# Designing a Minibinder Around a Histidine on a PilZ Domain

## The site and the starting binder

The most distinctive residue at this site is a histidine near the start of the target chain, flanked by hydrophobic residues on one side and charged ones on the other. The target is a PilZ domain-containing protein from a Nitrospiraceae bacterium; many PilZ domains bind the bacterial messenger cyclic di-GMP. The binder is an 81-residue minibinder built of helices. All structures and binding outcomes here are computed, not measured, and any of them may be mistaken.

Target sequence: MDRRLAPRFKVHLPISFSGVSLTGEGIVVNLSLGGCTIDSEQKVQRWKYLTLRIFMPDQDAPLMVDRAQVRSSRRRRLLVLEFLAMQPQEQARLHRFVSALEKAPRH

Starting binder: MREELEEFRGWVAFFLAHLERGRPPPGGAVRYLKYMARENRSEDPELADLLERAYREARADPSRQEELFEEAYEALSRALA

This is the structural model for those sequences.
């Protein structure tokens, strides 16, 4: 599957993340079924793996991504992440949220 | 821009709900103040200045976080009025 073709939506969601010997916080600024970009002051090297906790509106628990990989680490604090592992119930939550963004009323 | 400001105010309310219960806010809440300042810099510099100041003060003194997030909520409300 070519993840470059998955639609990305502009969002403003709080996120926390952790990896081996690091933790960090930031804001998800775009989101797709296959990945996201986050604005964070925590530096993370390209190719490193992270666990993600993404907060979504009107939901008690954050969306859990068990494993994501850093595909790009920009100097302006942008981390581009690919989602590698999610539990099926979390994947369904993500799918519903992204579907709602596609269908959001414009009036 | 109005829908975005309403979203921002909603997140600030979420952070305040944690603080009012004596809990730390979700990870990234303080940084969210700086993010909102940046997003408003061009269209509402006065709001952006207030949010940036709230960020700096909340970082410097965690005991003031509830007060500062309340100020941010009020500022966003004024911008939406």
């Amino acid at each position: 599957m070519d993840r470059r073709l998955a639609p990305r939506f502009k969002v403003h969601l709080p996120i926390s993340f952790s990896g081996v010997s690091l933790t960090g916080e930031g804001i998800v600024v775009n989101l797709s079924l296959g990945g996201c970009t986050i604005d964070s002051e925590q530096k993370v090297q390209r190719w490193k793996y992270l666990t993600l906790r993404i907060f979504m509106p009107d939901q008690d628990a954050p969306l859990m991504v068990d494993r994501a990989q850093v595909r790009s680490s920009r100097r302006r604090r942008l981390l581009v992440l690919e989602f590698l592992a999610m539990q099926p119930q979390e994947q369904a939550r993500l799918h519903r949220f992204v579907s709602a963004l596609e269908k959001a009323p414009r009036h | 821009m109005r829908e975005e400001l309403e979203e921002f105010r909603g997140w600030v309310a979420f952070f305040l709900a944690h603080l009012e219960r004596g809990r730390p806010p979700p990870g990234g809440a303080v940084r969210y103040l700086k993010y909102m300042a940046r997003e408003n810099r061009s269209e509402d510099p006065e709001l952006a200045d207030l949010l940036e100041r709230a960020y700096r003060e909340a970082r410097a003194d965690p005991s003031r976080q509830e007060e500062l997030f309340e100020e941010a909520y009020e500022a966003l409300s004024r911008a939406l009025a």

The histidine is the target's His12. In the starting model, binder helix 1 reaches it with Glu4, Glu7, Phe8 and Trp11, and helix 2 with Tyr32 and Tyr35. Trp11 also covers the target's Leu13, Pro14, Phe55, Met56 and Pro57. The loop between the helices places Pro26 on Phe55 and pairs the backbone of Gly28 with Glu25. Further along helix 2, Arg31 and Arg38 form salt bridges with the target's Asp39 but lie near its Arg77, while Lys34 pairs with Glu41.

## The end of helix 1 and the charged edge

The first variant changes Phe14 to Pro and Arg31 to Thr. It is predicted to impair binding, and the starting design remains the parent. Phe14 sits on the target's Phe55; Pro14 touches Pro57 instead. Arg31 gives up its salt bridge with Asp39, and Thr31 hydrogen-bonds to Glu25 and rests on Gly26 and Ile27. The whole pose shifts, and Glu4 and Glu7 lose their contacts with His12. That weaker hold on the histidine may be the reason.

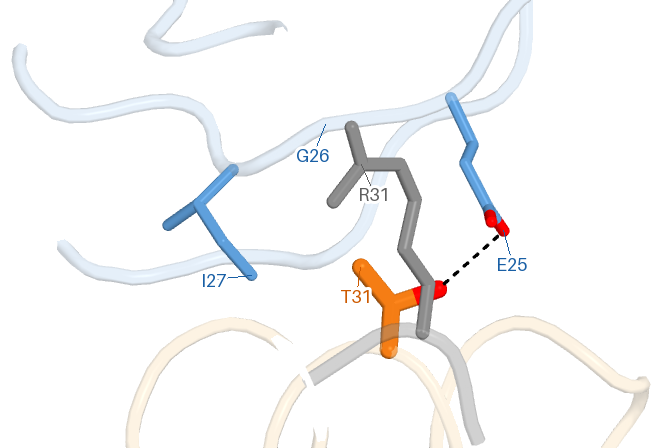
Arg31 to Thr, with the old side chain in gray, the new one in orange and the target's Glu25, Gly26 and Ile27 in blue. The close-ups each come from a single predicted structure, whose polar contacts are dashed; only those that persist from model to model count as bonds in the text.

The next variant combines Phe14 to Leu, Arg31 to Glu and Arg38 to Tyr. By the model it is far more likely to bind, and it becomes the parent. Leu14 has no steady contact with the target. Glu31 lies against Glu25 and Gly26, though near the like charge of Glu41, and Tyr38 covers Arg77. Both salt bridges to Asp39 are gone, but so are two positive charges near Arg77, and that relief is a plausible reason. Glu7 now hydrogen-bonds to His12, and Gly27 pairs with Ile15, backbone to backbone. The edits came together, so their shares are unknown.

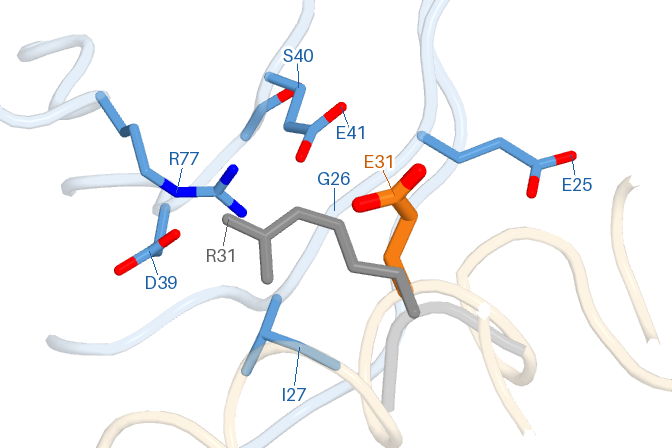
Arg31 to Glu, beside the target's Glu25, Gly26, Ile27, Asp39, Ser40, Glu41 and Arg77.

## The hydrophobic face of helix 1

Here the edits are Glu4 to Val, Trp11 to Ile and Phe15 to Lys. Predicted affinity decreases greatly, and the parent stands. In the parent, Glu4 forms a salt bridge with the target's Lys10 and touches His12, Trp11 hydrogen-bonds to the backbone of His12 and spans the hydrophobic patch, and Phe15 rests on Pro14. The model finds no reliable pose for the variant, so its new contacts cannot be read. One likely factor is that isoleucine is too small to replace tryptophan's broad aromatic surface.

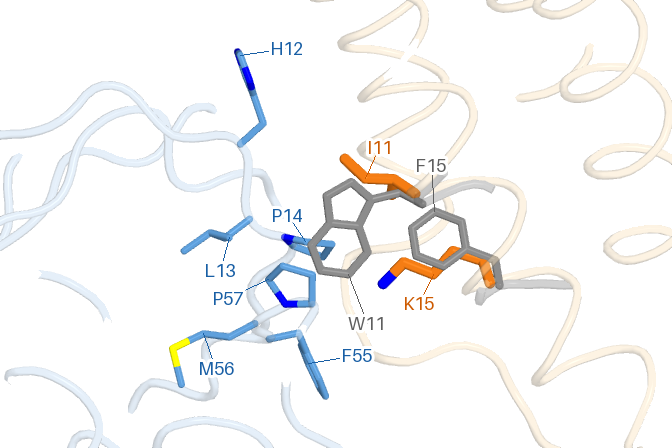
Trp11 to Ile and Phe15 to Lys, near the target's His12, Leu13, Pro14, Phe55, Met56 and Pro57.

Leu14 to Val and Ala29 to Gly make up the following variant. It is far less likely to bind, by the model, so the parent is kept. Neither position does much at the interface before or after: Leu14 has no steady contact, and Ala29 only grazes the target's Pro14. Elsewhere, Trp11 loses Leu13 and Lys34 no longer rests on Glu41. These small losses do not explain so large a drop.

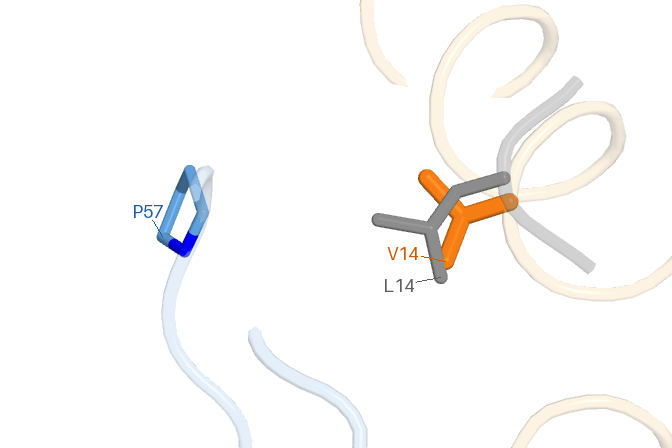
Leu14 to Val, with the target's Pro57.

## The glycine loop and the middle of helix 2

Phe15 to Tyr is now paired with Gly28 to Leu. This is predicted to impair binding severely, and the parent is unchanged. Phe15 lies on the target's Pro14, while Gly28 uses its backbone to hydrogen-bond with Glu25. No dependable pose emerges for the variant. Leucine's bulk, where glycine has no side chain, may crowd the loop against the target.

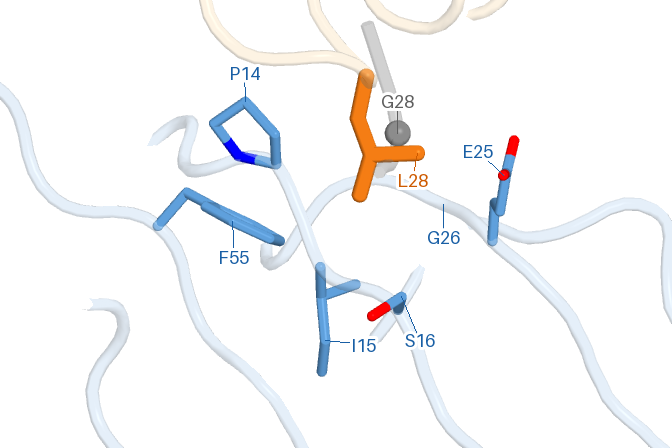
Gly28 to Leu, near the target's Pro14, Ile15, Ser16, Glu25, Gly26 and Phe55.

On helix 2, Tyr35 becomes Arg, and on helix 3, Arg59 becomes Lys. Predicted affinity falls sharply; the parent remains. Tyr35 hydrogen-bonds to His12 and also rests on Val29 and Asp39, while Arg59 forms a salt bridge with Glu41. The modelled pose is too uncertain to show what replaces these contacts. Lysine keeps the charge at 59, so the loss of an aromatic ring at 35 is the likelier problem, though the pair is not separated.

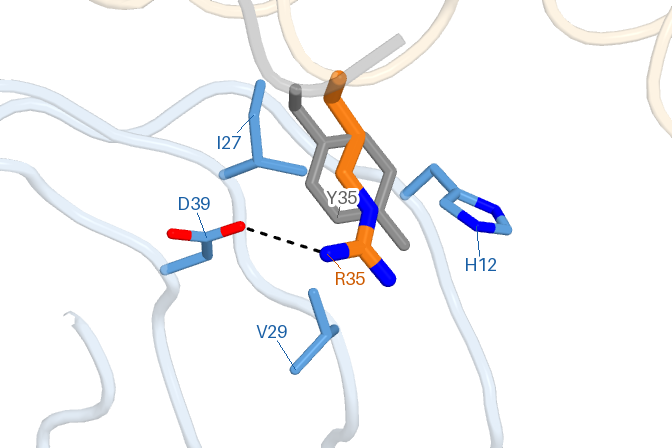
Tyr35 to Arg, facing the target's His12, Ile27, Val29 and Asp39.

The same tyrosine changes again, Tyr35 to Trp, alongside Gly27 to Ala and Tyr55 to Asn. By the model this variant is far less likely to bind, and it is not carried forward. Gly27 pairs with the backbone of the target's Ile15, and Tyr55 hydrogen-bonds to Glu41. The model offers no trustworthy placement for the three new residues. Tryptophan keeps the aromatic character at 35 but is larger and lacks the hydroxyl, which may suit the space by His12 poorly.

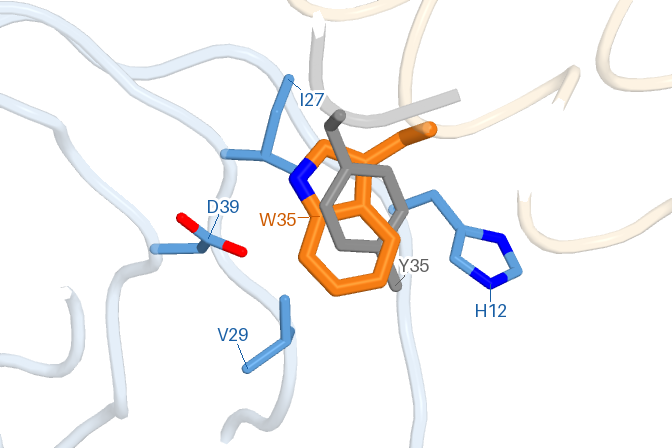
Tyr35 to Trp, facing the target's His12, Ile27, Val29 and Asp39.

Next come Pro26 to Gln, Gly28 to Ala and Glu31 to Lys. A large drop in predicted affinity follows, and the parent holds its place. Pro26 covers the target's Phe55, Gly28 holds Glu25 through its backbone, and Glu31 sits by Glu25 and Gly26. Again the variant has no pose firm enough to interpret. Polar glutamine is probably a weaker partner for Phe55 than proline, but the other two edits may matter as much.

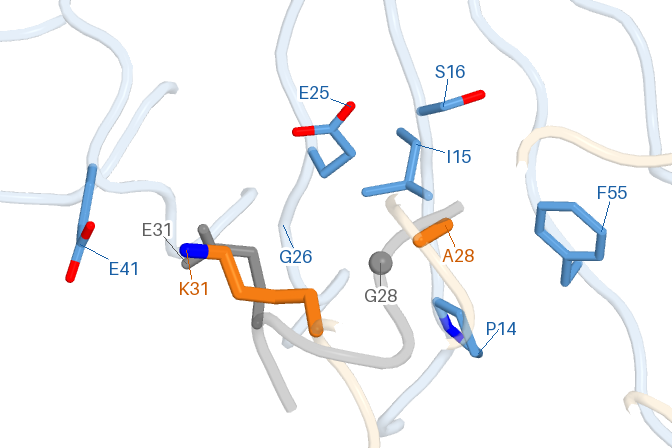
Gly28 to Ala and Glu31 to Lys, near the target's Pro14, Ile15, Ser16, Glu25, Gly26, Glu41 and Phe55.

## Acidic and aromatic contacts around His12

This variant carries Glu7 to Asp, Tyr32 to Thr and Lys34 to Met. It is predicted to impair binding severely, leaving the parent as it was. Glu7 hydrogen-bonds to His12, Tyr32 lies on His12 and Ile27, and Lys34 forms a salt bridge with the target's Glu41. What the new side chains do is unclear, since the pose is unreliable. Methionine has no charge to offer Glu41, which is one probable cost among three edits.

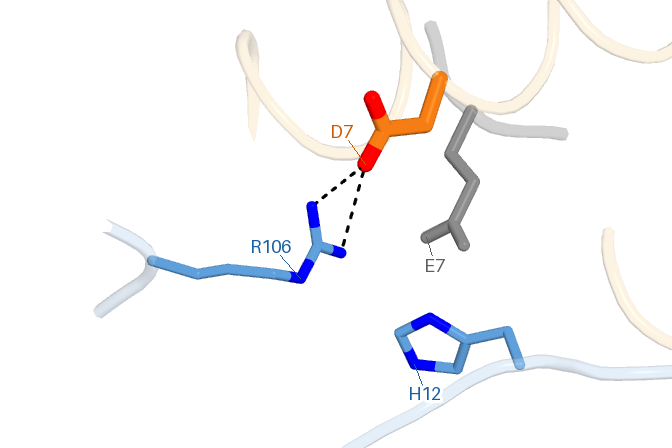
Glu7 to Asp, near the target's His12 and Arg106.

Glu7 to Asn, Pro26 to Glu and Tyr38 to Phe are tried together. The model rates the result far less likely to bind, and the parent stays. The edits touch three separate contacts: Glu7 with His12, Pro26 with Phe55, and Tyr38 with Arg77. None can be followed into the variant, whose pose is not settled. Placing a charged glutamate against the target's hydrophobic Phe55 is a reasonable suspect.

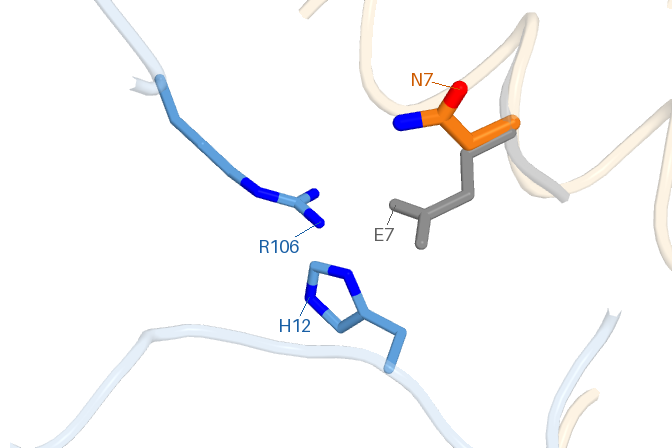
Glu7 to Asn, near the target's His12 and Arg106.

Leu14 to Lys, Phe15 to Trp and Glu31 to Asp form the next set. Predicted affinity decreases greatly, so the parent goes forward again. Leu14 has no steady partner, Phe15 rests on the target's Pro14, and Glu31 lies by Glu25 and Gly26. With no clear pose for the variant, the contacts cannot settle the cause. Tryptophan may simply be too large for the place phenylalanine fills.

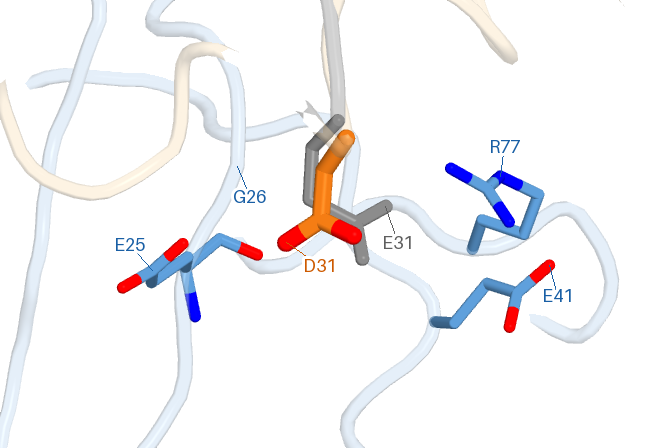
Glu31 to Asp, near the target's Glu25, Gly26, Glu41 and Arg77.

Glu4 to Lys, Gly27 to Thr and Glu31 to Asp follow. This variant, too, is predicted to bind far worse, and the parent is retained. Glu4 bridges to the target's Lys10 and touches His12, while Gly27 pairs with the backbone of Ile15. The new arrangement is not resolved. Lysine at 4 would set like charges against each other at Lys10, a likely contributor.

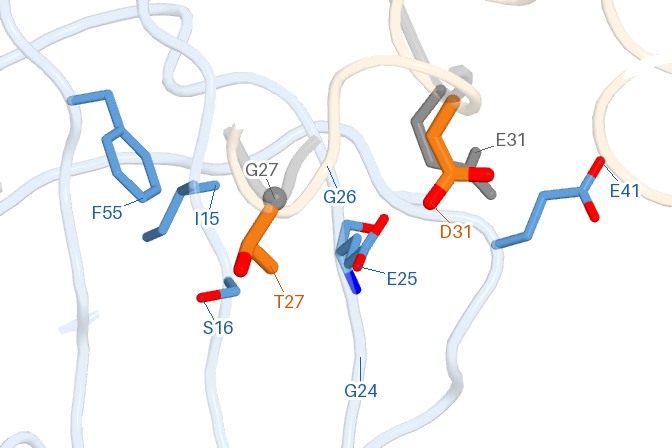
Gly27 to Thr and Glu31 to Asp, near the target's Ile15, Ser16, Gly24, Glu25, Gly26, Glu41 and Phe55.

## From the hydrophobic patch to the charged edge

Trp11 to Tyr, Leu14 to Ile and Glu31 to Trp come as a group. The model predicts much weaker binding, and the parent survives. This time the contacts are readable. Tyr11 still covers the target's Leu13, Pro14, Phe55 and Pro57, but loses Met56 and the hydrogen bond to the backbone of His12. Ile14 gains Phe55, and Trp31 reaches Glu25, Gly26, Ile27 and Glu41. Tyr35 also loses its hydrogen bond to His12. Tyrosine's smaller surface at 11 may cost more than the new contacts return.

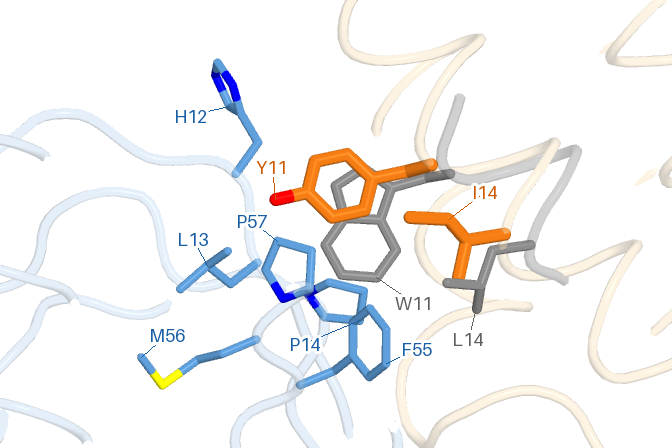
Trp11 to Tyr and Leu14 to Ile, near the target's His12, Leu13, Pro14, Phe55, Met56 and Pro57.

The edits now are Leu14 to Glu, Gly27 to Pro and Tyr38 to Gln. Predicted affinity drops steeply, and the parent is kept. Glu14 lands near the like charge of the target's Asp58. Pro27 loses the backbone pairing with Ile15 while touching Ser16, Glu25 and Phe55, and Gln38 has only a faint contact with Asp39 and Arg77. Lys34 also loses Glu41. Repulsion between Glu14 and Asp58 probably contributes, but its share is unknown.

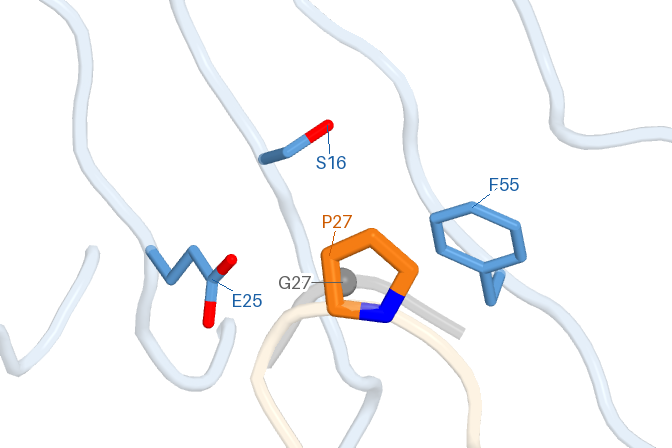
Gly27 to Pro, near the target's Ser16, Glu25 and Phe55.

Two tyrosines on helix 2 change together, Tyr35 to Arg and Tyr38 to Arg. By the model the variant is far less likely to bind; the parent does not change. Tyr35 serves His12, Val29 and Asp39, and Tyr38 covers Arg77. The variant gives no firm pose. Arginine at 38 would bring back a positive charge near the target's Arg77, which probably hurts.

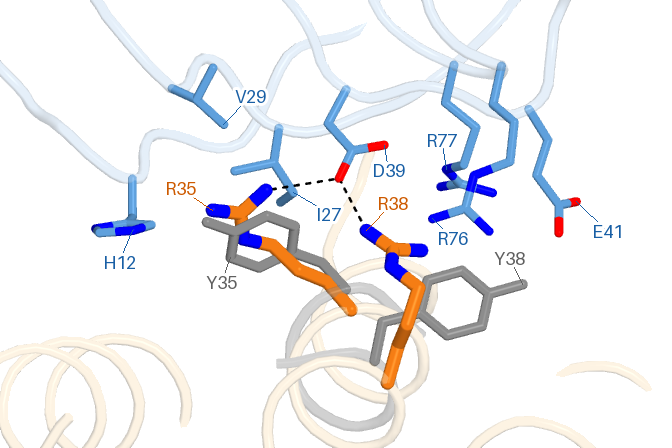
Tyr35 to Arg and Tyr38 to Arg, near the target's His12, Ile27, Val29, Asp39, Glu41, Arg76 and Arg77.

Glu31 to Tyr is joined by Ala72 to Val. This variant is predicted to improve binding, and it replaces the parent. Glu31 touches Glu25 and Gly26 with Glu41's like charge nearby. Tyr31 lies across Gly26, Ile27, Asp39, Ser40 and Glu41 and hydrogen-bonds to Asp39, while Tyr35 gains Ile27. Position 72 has no steady target contact before or after. A larger, uncharged aromatic side chain at 31 is the likely reason, although the two edits are not tested apart.

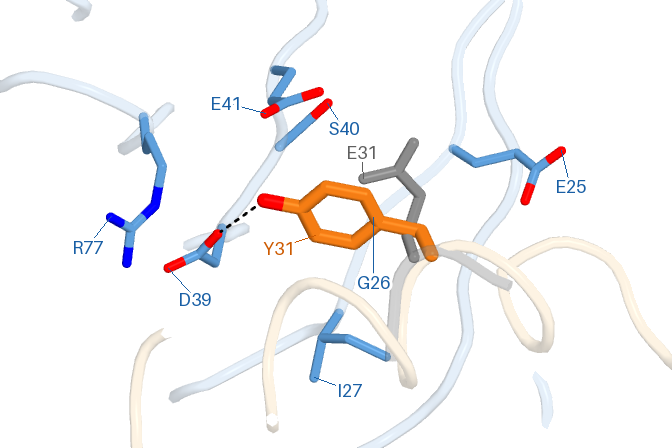
Glu31 to Tyr, near the target's Glu25, Gly26, Ile27, Asp39, Ser40, Glu41 and Arg77.

## The finished interface

This last variant is the overall best. It differs from the start by Phe14 to Leu, Arg31 to Tyr, Arg38 to Tyr and Ala72 to Val, and is predicted to bind far better.

Final binder: MREELEEFRGWVALFLAHLERGRPPPGGAVYYLKYMAYENRSEDPELADLLERAYREARADPSRQEELFEEVYEALSRALA

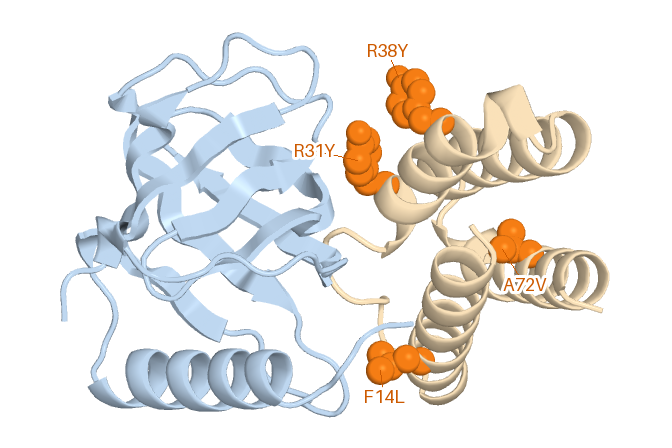
The whole final complex, with the target in pale blue, the binder in pale orange and the side chains changed from the start as orange spheres.

## What this target wants from a binder

The predictions favor a binder that surrounds the target's His12 with acids and aromatics: Glu4, which also pairs with Lys10, Glu7, Trp11 and Tyr35. Trp11 should stay large and aromatic to cover the patch from Leu13 to Pro57, with Phe15 on Pro14 and Pro26 on Phe55. Every replacement tried at these positions scores worse, but always alongside other edits, so the cost of each is uncertain.

In the loop, Gly27 and Gly28 work through their backbones, and the predictions favor leaving them as glycine. On helix 2, tyrosine looks well suited at 31 and 38, by Asp39 and Arg77, with Tyr32 on Ile27 and a positive Lys34 for Glu41. Aromaticity alone is no guarantee at 31, since tryptophan appears there in a much weaker variant that also changes Trp11. Position 14 has no steady contact in the final model; leucine is the best choice seen, for reasons the contacts do not show.

What to avoid, on these predictions, is positive charge near Arg77 or Lys10, negative charge near Asp58, charged or polar side chains against Phe55, and added bulk in the glycine loop.